# Fitting a minibinder to the strands of a DUF4279 protein

The surface this binder covered was built mainly from two beta strands, with a short helix and some loops alongside. It offered backbone groups for hydrogen bonding and a mix of aromatic, aliphatic and charged side chains. The target was a DUF4279 domain-containing protein from Bacteroidota, and the binder an 88-residue minibinder. All structures and binding changes here were computed, and none was measured.

Target sequence: MPINIYLQGTFEKVEWLCDEIWDLPTQIDALETWLEKKGKNLEPNKYVADIGFNIRKDASGGGGILNSKSMAMMGAIEMDVYFSEYPSAK

Starting binder: MSRRRERLLARELVEFDGEVPLEVELVEVELDDGGYKVVLRISFISAPSNAEIIFISRRANVIIVIFSDGRAVIVRFPFDDRRRRRRR

Folding the sequences together gives this model.
């Protein structure tokens, strides 16, 4: 599951994003959209946004951009983000 | 539900103009099946209005943070090499 949002410690699920999408830039866009629409309104808690992604073979497409507004929203609800890089699936 | 265990392997503070807007950590996280994964954890302390995270590679244990004035902070965690004995 590429993006799993849950509570730290209990593993209680909050949200699941980007089903079957392993592309980091697309995943970050989805997370930022979710933050804008829903996440920013959550009560502070020990949230984790756990992102699993594949590294792209072309070096020009390997990274993603997490903008400052989204970082502020995550900080406000006390959400940490985890990045787990996986080998490309076959 | 059993609690997940997390073990801090390395921690770096991203400093800008005397402030620390974010922390980057290398963390070993126990999975429900008893296995482990190593992740880059980013915690946001303040809103860095002039910074973006551009490149993330857990395999190289590096994150690059670029500021709007063109400065770059490279966060590198050397500890992971102890977990990768196959190439060394």
């Amino acid at each position: 599951m590429p993006i799993n949002i849950y509570l730290q410690g209990t593993f209680e699920k909050v949200e699941w994003l980007c089903d079957e999408i392993w592309d980091l830039p697309t995943q970050i866009d989805a997370l930022e959209t979710w933050l804008e629409k829903k996440g920013k309104n959550l009560e502070p808690n020990k949230y984790v946004a756990d992102i699993g992604f594949n590294i792209r073979k072309d070096a020009s497409g390997g990274g993603g951009i997490l903008n400052s507004k989204s970082m502020a929203m995550m900080g406000a609800i006390e959400m940490d983000v985890y990045f787990s890089e996986y080998p490309s699936a076959k | 539900m059993s609690r997940r265990r997390e073990r801090l392997l390395a921690r770096e503070l991203v400093e800008f103009d005397g402030e620390v807007p974010l922390e980057v950590e290398l963390v070993e996280v126990e999975l429900d099946d008893g296995g482990y994964k190593v992740v880059l954890r980013i915690s946001f302390i303040s809103a860095p209005s002039n910074a973006e995270i551009i490149f993330i590679s857990r395999r190289a244990n590096v994150i690059i943070v670029i500021f709007s004035d063109g400065r770059a902070v490279i966060v590198r965690f050397p500890f992971d090499d102890r977990r990768r004995r196959r190439r060394r």

Each design was made from, and compared with, the best one so far, called the parent.

## The third strand and the region around the fourth

The first design changed L to P at position 40, in the binder's third strand, where leucine shared a backbone hydrogen bond with target F83. Put simply, the mutation made the binder stick less tightly in the prediction. No reliable bound arrangement emerged. Proline lacks an amide hydrogen and restricts the backbone, so it probably disrupted strand pairing.

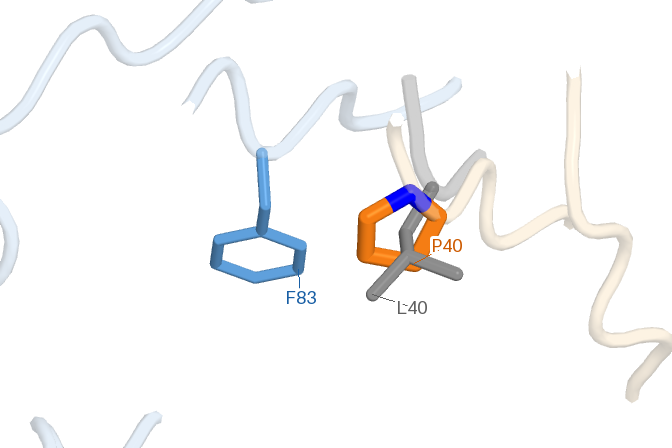
L to P at position 40 beside target F83, with the old side chain gray, the new one orange and the target blue. Dashes in these pictures mark polar contacts in a single prediction; the discussion ignores those that don't recur across predictions.

Next came S to K at position 49, a loop serine that grazed target S68. This left predicted affinity about where it was, so the parent stayed. Lysine found no lasting partner, suggesting that the position contributed little.

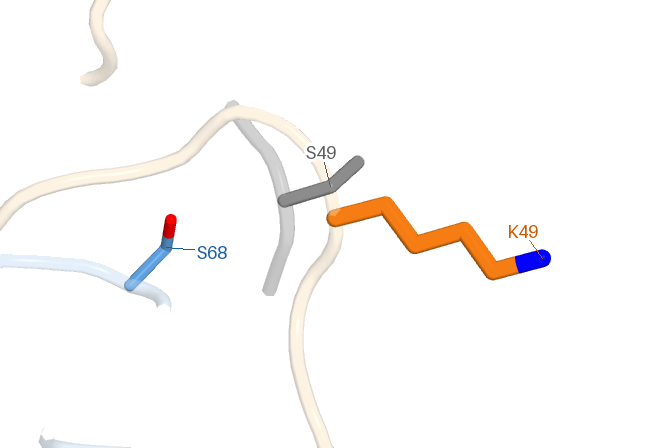
S to K at position 49, near target S68.

I to V at position 56 shortened a fourth-strand residue that had no consistent target contact. Once it was introduced, the modelled binder was neither clearly tighter nor weaker. Valine only brushed target G63, and there was apparently little contact to lose.

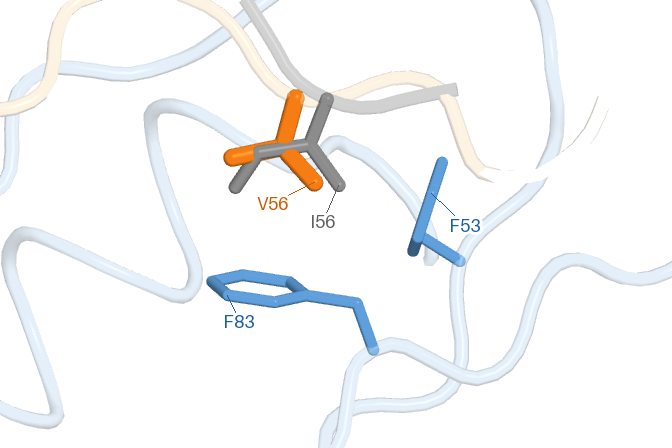
I to V at position 56, with target F53 and F83.

One design combined I to P at position 42, I to L at position 53 and F to L at position 79. Binder I42 had paired with the backbone of target V81 and packed against V81 and F83. Binder I53 had paired with target L66 and touched L66 and M71, while binder F79 had no regular partner. In short, predicted binding was far weaker. The binder could not be placed with confidence. Proline in a paired strand was a plausible cause, but this design could not separate the three mutations.

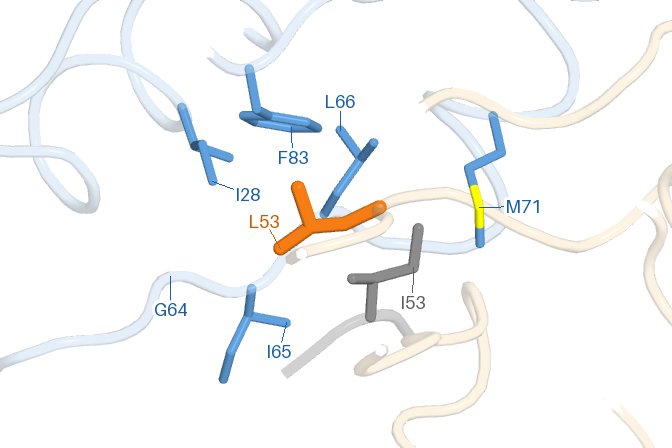
I to L at position 53, overlaid on the parent's pose, with target residues including I65, L66 and M71.

S to A at position 49 removed the hydroxyl from the serine that skimmed target S68. As for affinity, the prediction was essentially unchanged. Alanine made no persistent contact, although binder F55 now rested on target G63. Since lysine was also tolerated, this side chain seemed to matter little.

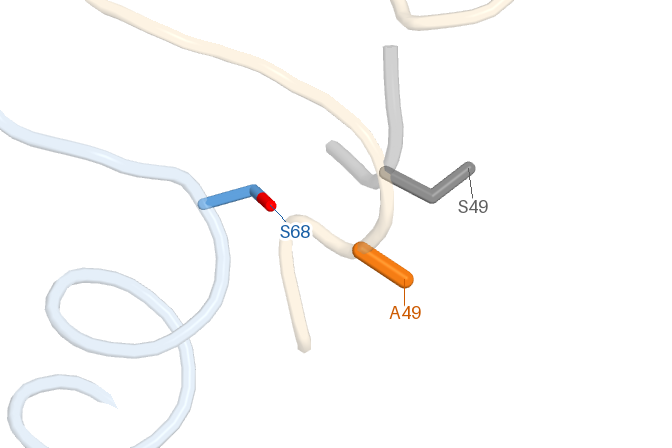
S to A at position 49, near target S68.

## The strand beside target V81 to S84

Three mutations came together: V to W at position 29, V to Y at position 39 and R to Y at position 41. Binder V29 had no stable target contact, while V39 and R41 both lay against target Y82. With these in place, the binder was predicted to be weaker. It had no dependable docked position. Three added aromatics may have crowded the interface or disturbed the binder's own sheet, but none could be blamed individually.

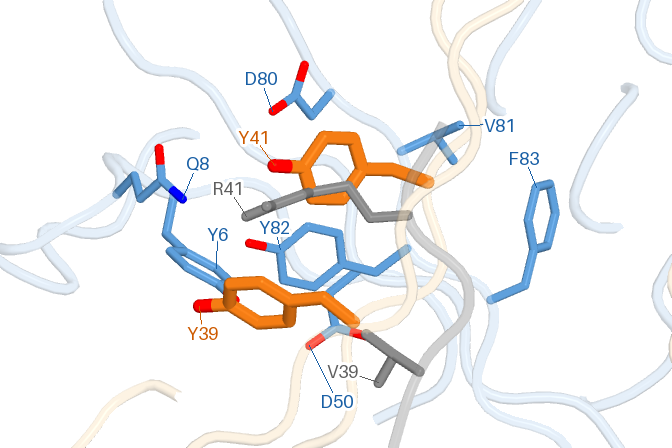
V to Y at position 39 and R to Y at position 41, overlaid on the parent's pose around target Y82.

I to P at position 42 was then tried alone, replacing the residue that paired with target V81 and packed against V81 and F83. Put simply, it loosened predicted binding. The model could not settle on a complex, consistent with losing a backbone donor and hydrophobic packing. The drop was smaller than for the triple mutant containing it.

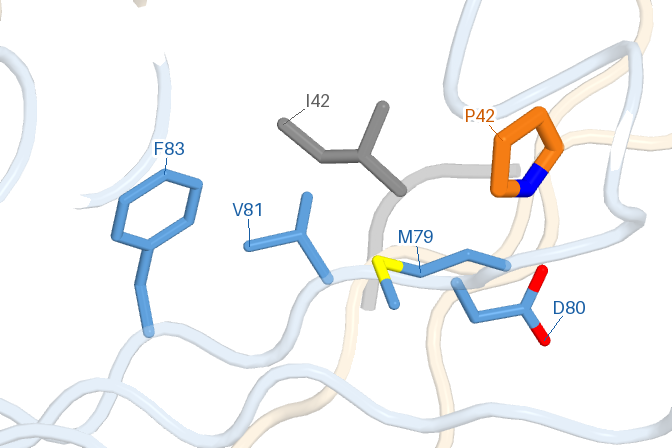
I to P at position 42, overlaid on the parent's pose beside target V81 and F83.

V to F at position 39 enlarged a side chain resting on target Y82. Computed affinity stayed about level. Phenylalanine touched the same tyrosine, so there seemed to be room for a ring but no reward for it.

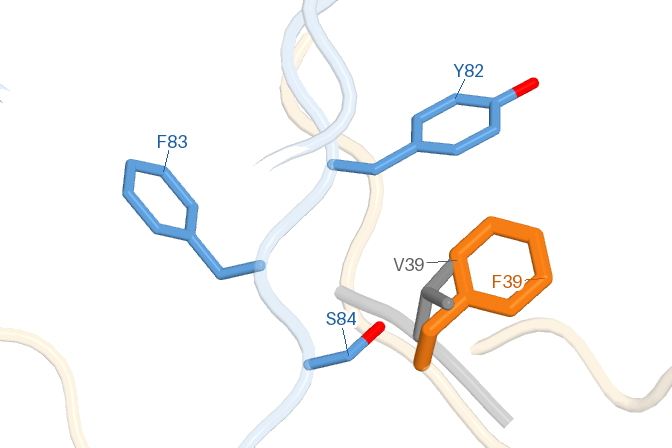
V to F at position 39, with target Y82, F83 and S84.

I to T at position 42 altered the contact with target V81 and F83 again. Once threonine was in, the binder became weaker in the model, and its placement was uncertain. Threonine keeps the amide hydrogen and the beta branching that suits strands, so this position probably needed a substantial nonpolar side chain too.

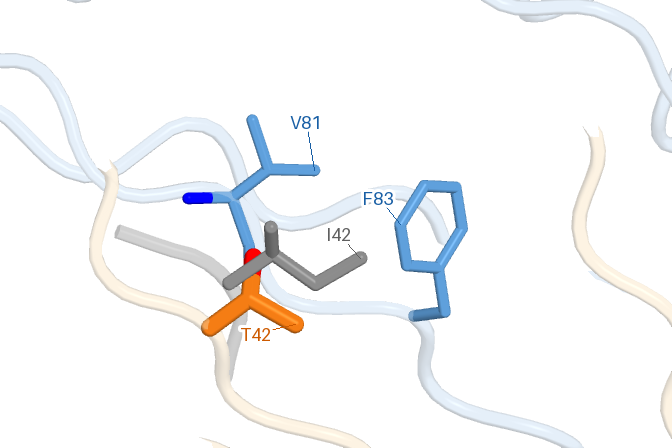
I to T at position 42, with target V81 and F83.

L to E at position 40 put a charge on the residue paired with target F83. Simply put, the binder was expected to stick much as before. Glutamate kept the backbone bond and packed against F83. Binder E6, V39 and F55 also gained packing against target Y82, F83 and G63, respectively. Set beside the proline result, this suggested that backbone mattered more here than side chain.

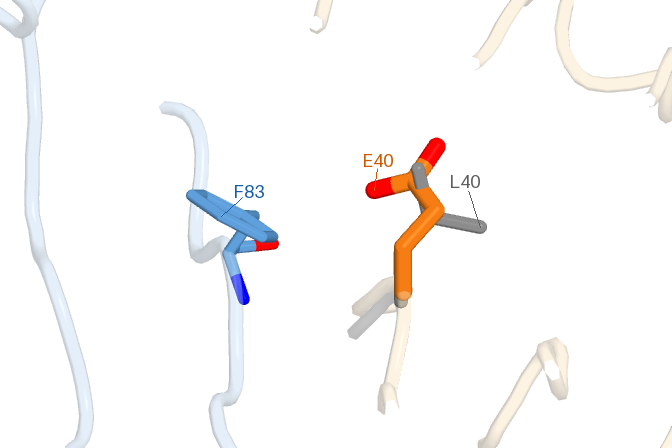
L to E at position 40, beside target F83.

K to P at position 37 replaced a lysine that formed a salt bridge with target D50. The mutation weakened predicted affinity, and no trustworthy pose remained. Either the lost side chain or a distorted third strand could have been responsible. The starting binder was still the parent.

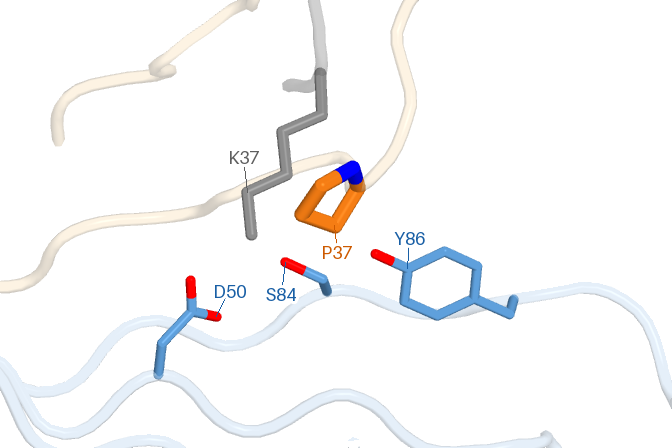
K to P at position 37, overlaid on the parent's pose with target D50, S84 and Y86.

## The loop after the fourth strand and its neighbors

R to D at position 58 reversed the charge of a loop residue that only grazed target F83 and E85. Once it was introduced, the binder became far tighter in the prediction, and this design became the parent. Aspartate formed a salt bridge with target R56, packed against target A59 and G62, and hydrogen-bonded to the backbones of G62 and G63.

The fourth strand changed partners too. Binder I53 lost its backbone bond to target L66 and its packing on M71, while binder E52 gained a backbone bond to target S68. Binder P48 and A51 picked up target A72 and M71, respectively. A short acidic side chain probably suited this glycine-rich stretch and its nearby arginine, favoring a different register, or alignment of paired residues, between the strands.

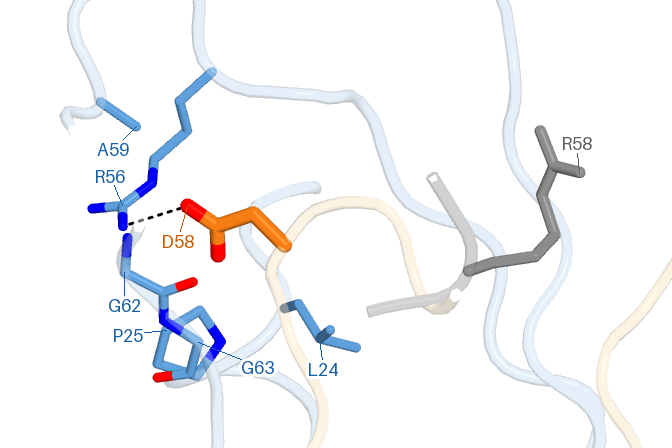
R to D at position 58, with the old binder overlaid on the new pose near target R56, A59, G62 and G63.

The next design combined V to R at position 38, V to T at position 39 and A to L at position 60. In the parent, V38 brushed target F83, V39 lay against target Y82 and S84, and A60 touched target F53. Together they improved predicted affinity, and all three were carried forward.

Binder R38 made a backbone bond with target E85, T39 kept target Y82 while hydrogen-bonding to S84, and L60 reached target F53, F83 and E85. Binder K37 traded its bonds to target D50 and S84 for packing and a hydrogen bond with Y86, and binder R41 lost a hydrogen bond to target Y82. Longer strand pairing and fuller packing may both have helped, but no mutation was isolated.

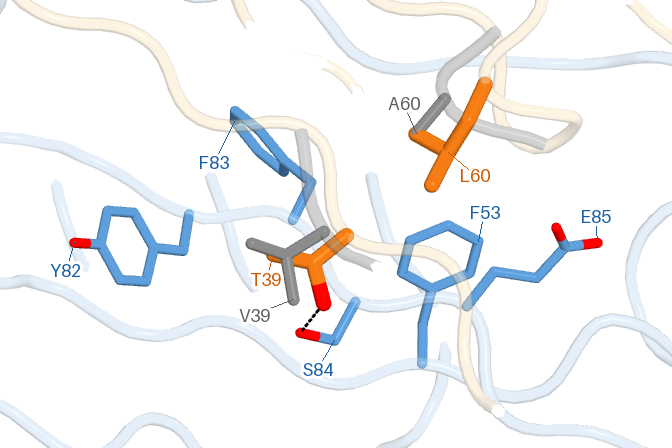
V to T at position 39 and A to L at position 60, with target F53 and Y82 through E85.

K to Y at position 37 replaced the lysine that now lay against target S84 and Y86 and hydrogen-bonded to Y86. In plain terms, the modelled binder held on less tightly. Tyrosine kept the packing but lost that bond. Farther away, target L66 paired with binder I53 instead of I54, and binder E52 lost its bond to target S68. Lysine's flexible, charged side chain may have fitted better than tyrosine or proline, though the local contacts did not explain the distant shift.

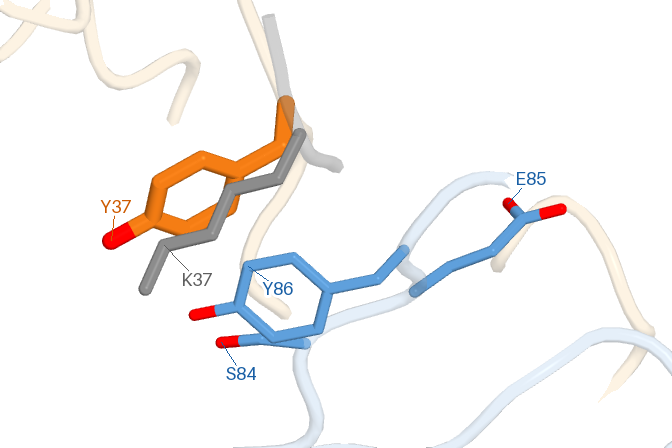
K to Y at position 37, with target S84, E85 and Y86.

## The fourth strand and the helix at target M71

I to V at position 56 came up again, now in a parent where isoleucine paired with the backbone of target G64 and touched F83. Predicted affinity remained about the same, and the parent was kept. Valine preserved both interactions, presumably because it is also nonpolar and beta-branched.

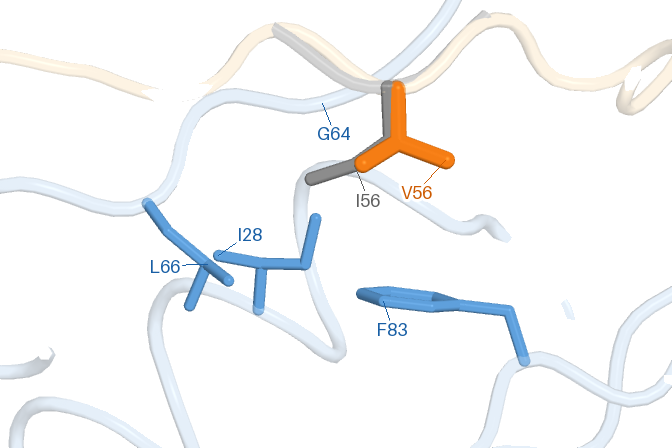
I to V at position 56, with target I28, G64, L66 and F83.

I to Y at position 54 changed the residue that paired with target L66 and packed against M71. With tyrosine there, the binder was predicted to be weaker. The new residue lay against target I65 and made neither old contact. Binder E52 lost its bond to target S68, and binder I53 and D58 lost packing on target I65 and G62. The ring was probably too bulky for the space isoleucine had filled.

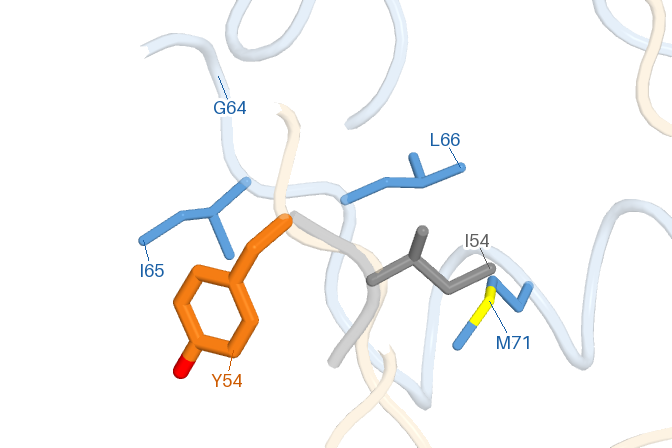
I to Y at position 54, with target G64, I65, L66 and M71.

Another design joined A to S at position 51, I to V at position 54 and D to E at position 58. Binder A51 had skimmed target S68 and M71, I54 had held target L66 and M71, and D58 had touched target F53 and paired with G62. Put simply, the trio made the binder stick far less tightly in the model.

Binder S51 took over the backbone bond to target S68 from E52, V54 only brushed target G64 and I65, and E58 rested on target I55. Binder I53 returned to target L66 and M71, while binder I56 lost its bond to target G64. The strand appeared to have slipped back toward its starting register, although no single mutation could be held responsible.

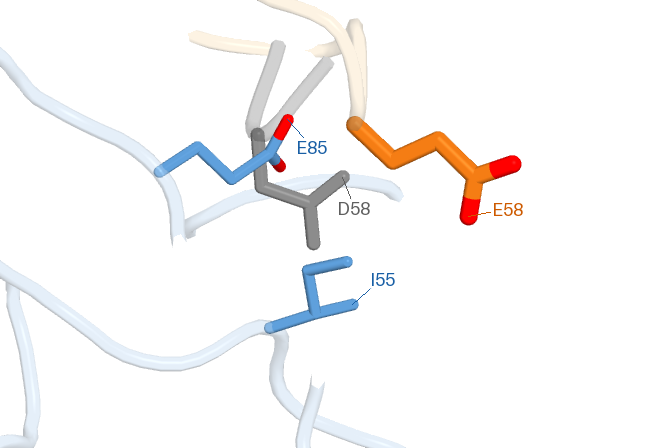
D to E at position 58, with the old binder overlaid on the new pose near target I55 and E85.

A to I at position 51 enlarged the loop residue that lightly touched target S68 and M71. This improved predicted affinity, and the mutation was kept. Isoleucine packed against M71, binder F44 gained a hydrogen bond from its backbone to target D80, and binder I56 added packing on target L24 and L66. The larger nonpolar side chain likely covered the methionine better and helped seat the adjoining strand.

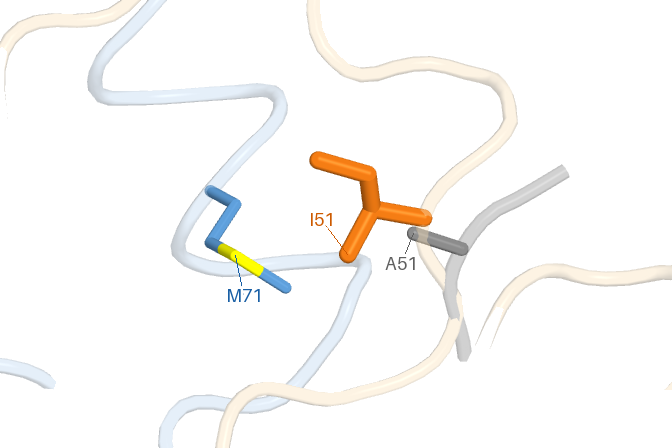
A to I at position 51, beside target M71.

## The interface as a whole

That last design was the best overall, with far better predicted binding than the start. It carried V to R at position 38, V to T at position 39, A to I at position 51, R to D at position 58 and A to L at position 60, and its interface was modelled with confidence.

Final binder: MSRRRERLLARELVEFDGEVPLEVELVEVELDDGGYKRTLRISFISAPSNIEIIFISDRLNVIIVIFSDGRAVIVRFPFDDRRRRRRR

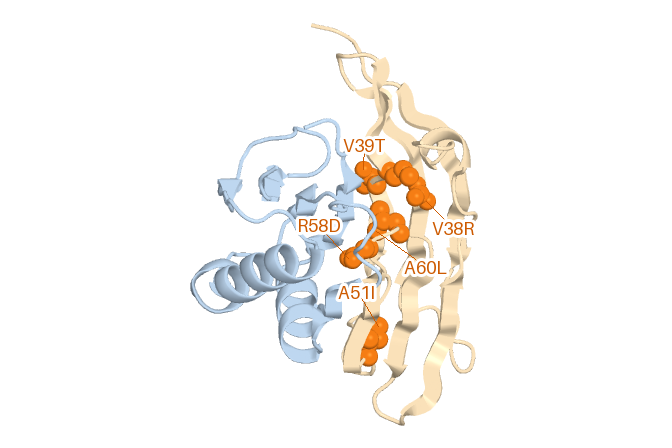
The final complex, with the target pale blue, the binder pale orange and the mutated side chains as orange spheres.

The predictions favored a binder that paired with both target strands. Binder positions 38, 40 and 42 made backbone bonds to target E85, F83 and V81, while positions 52, 54, 56 and 58 bonded to target S68, L66, G64 and G62.

Around that framework, they favored aliphatic side chains on the binder: isoleucine at 42 against target V81 and F83, isoleucines at 51 and 54 against target M71, and isoleucine or valine at 56. The preferred polar residues were aspartate at 58, by the target's glycine-rich loop, and lysine at 37, by target Y86. Binder R38, T39 and L60 were supported only as a set, while positions 40 and 49 tolerated a charge in the starting binder.

The predictions argued against proline in the third strand, threonine at 42, tyrosine at 37 or 54, and combinations that returned the fourth strand to its starting register.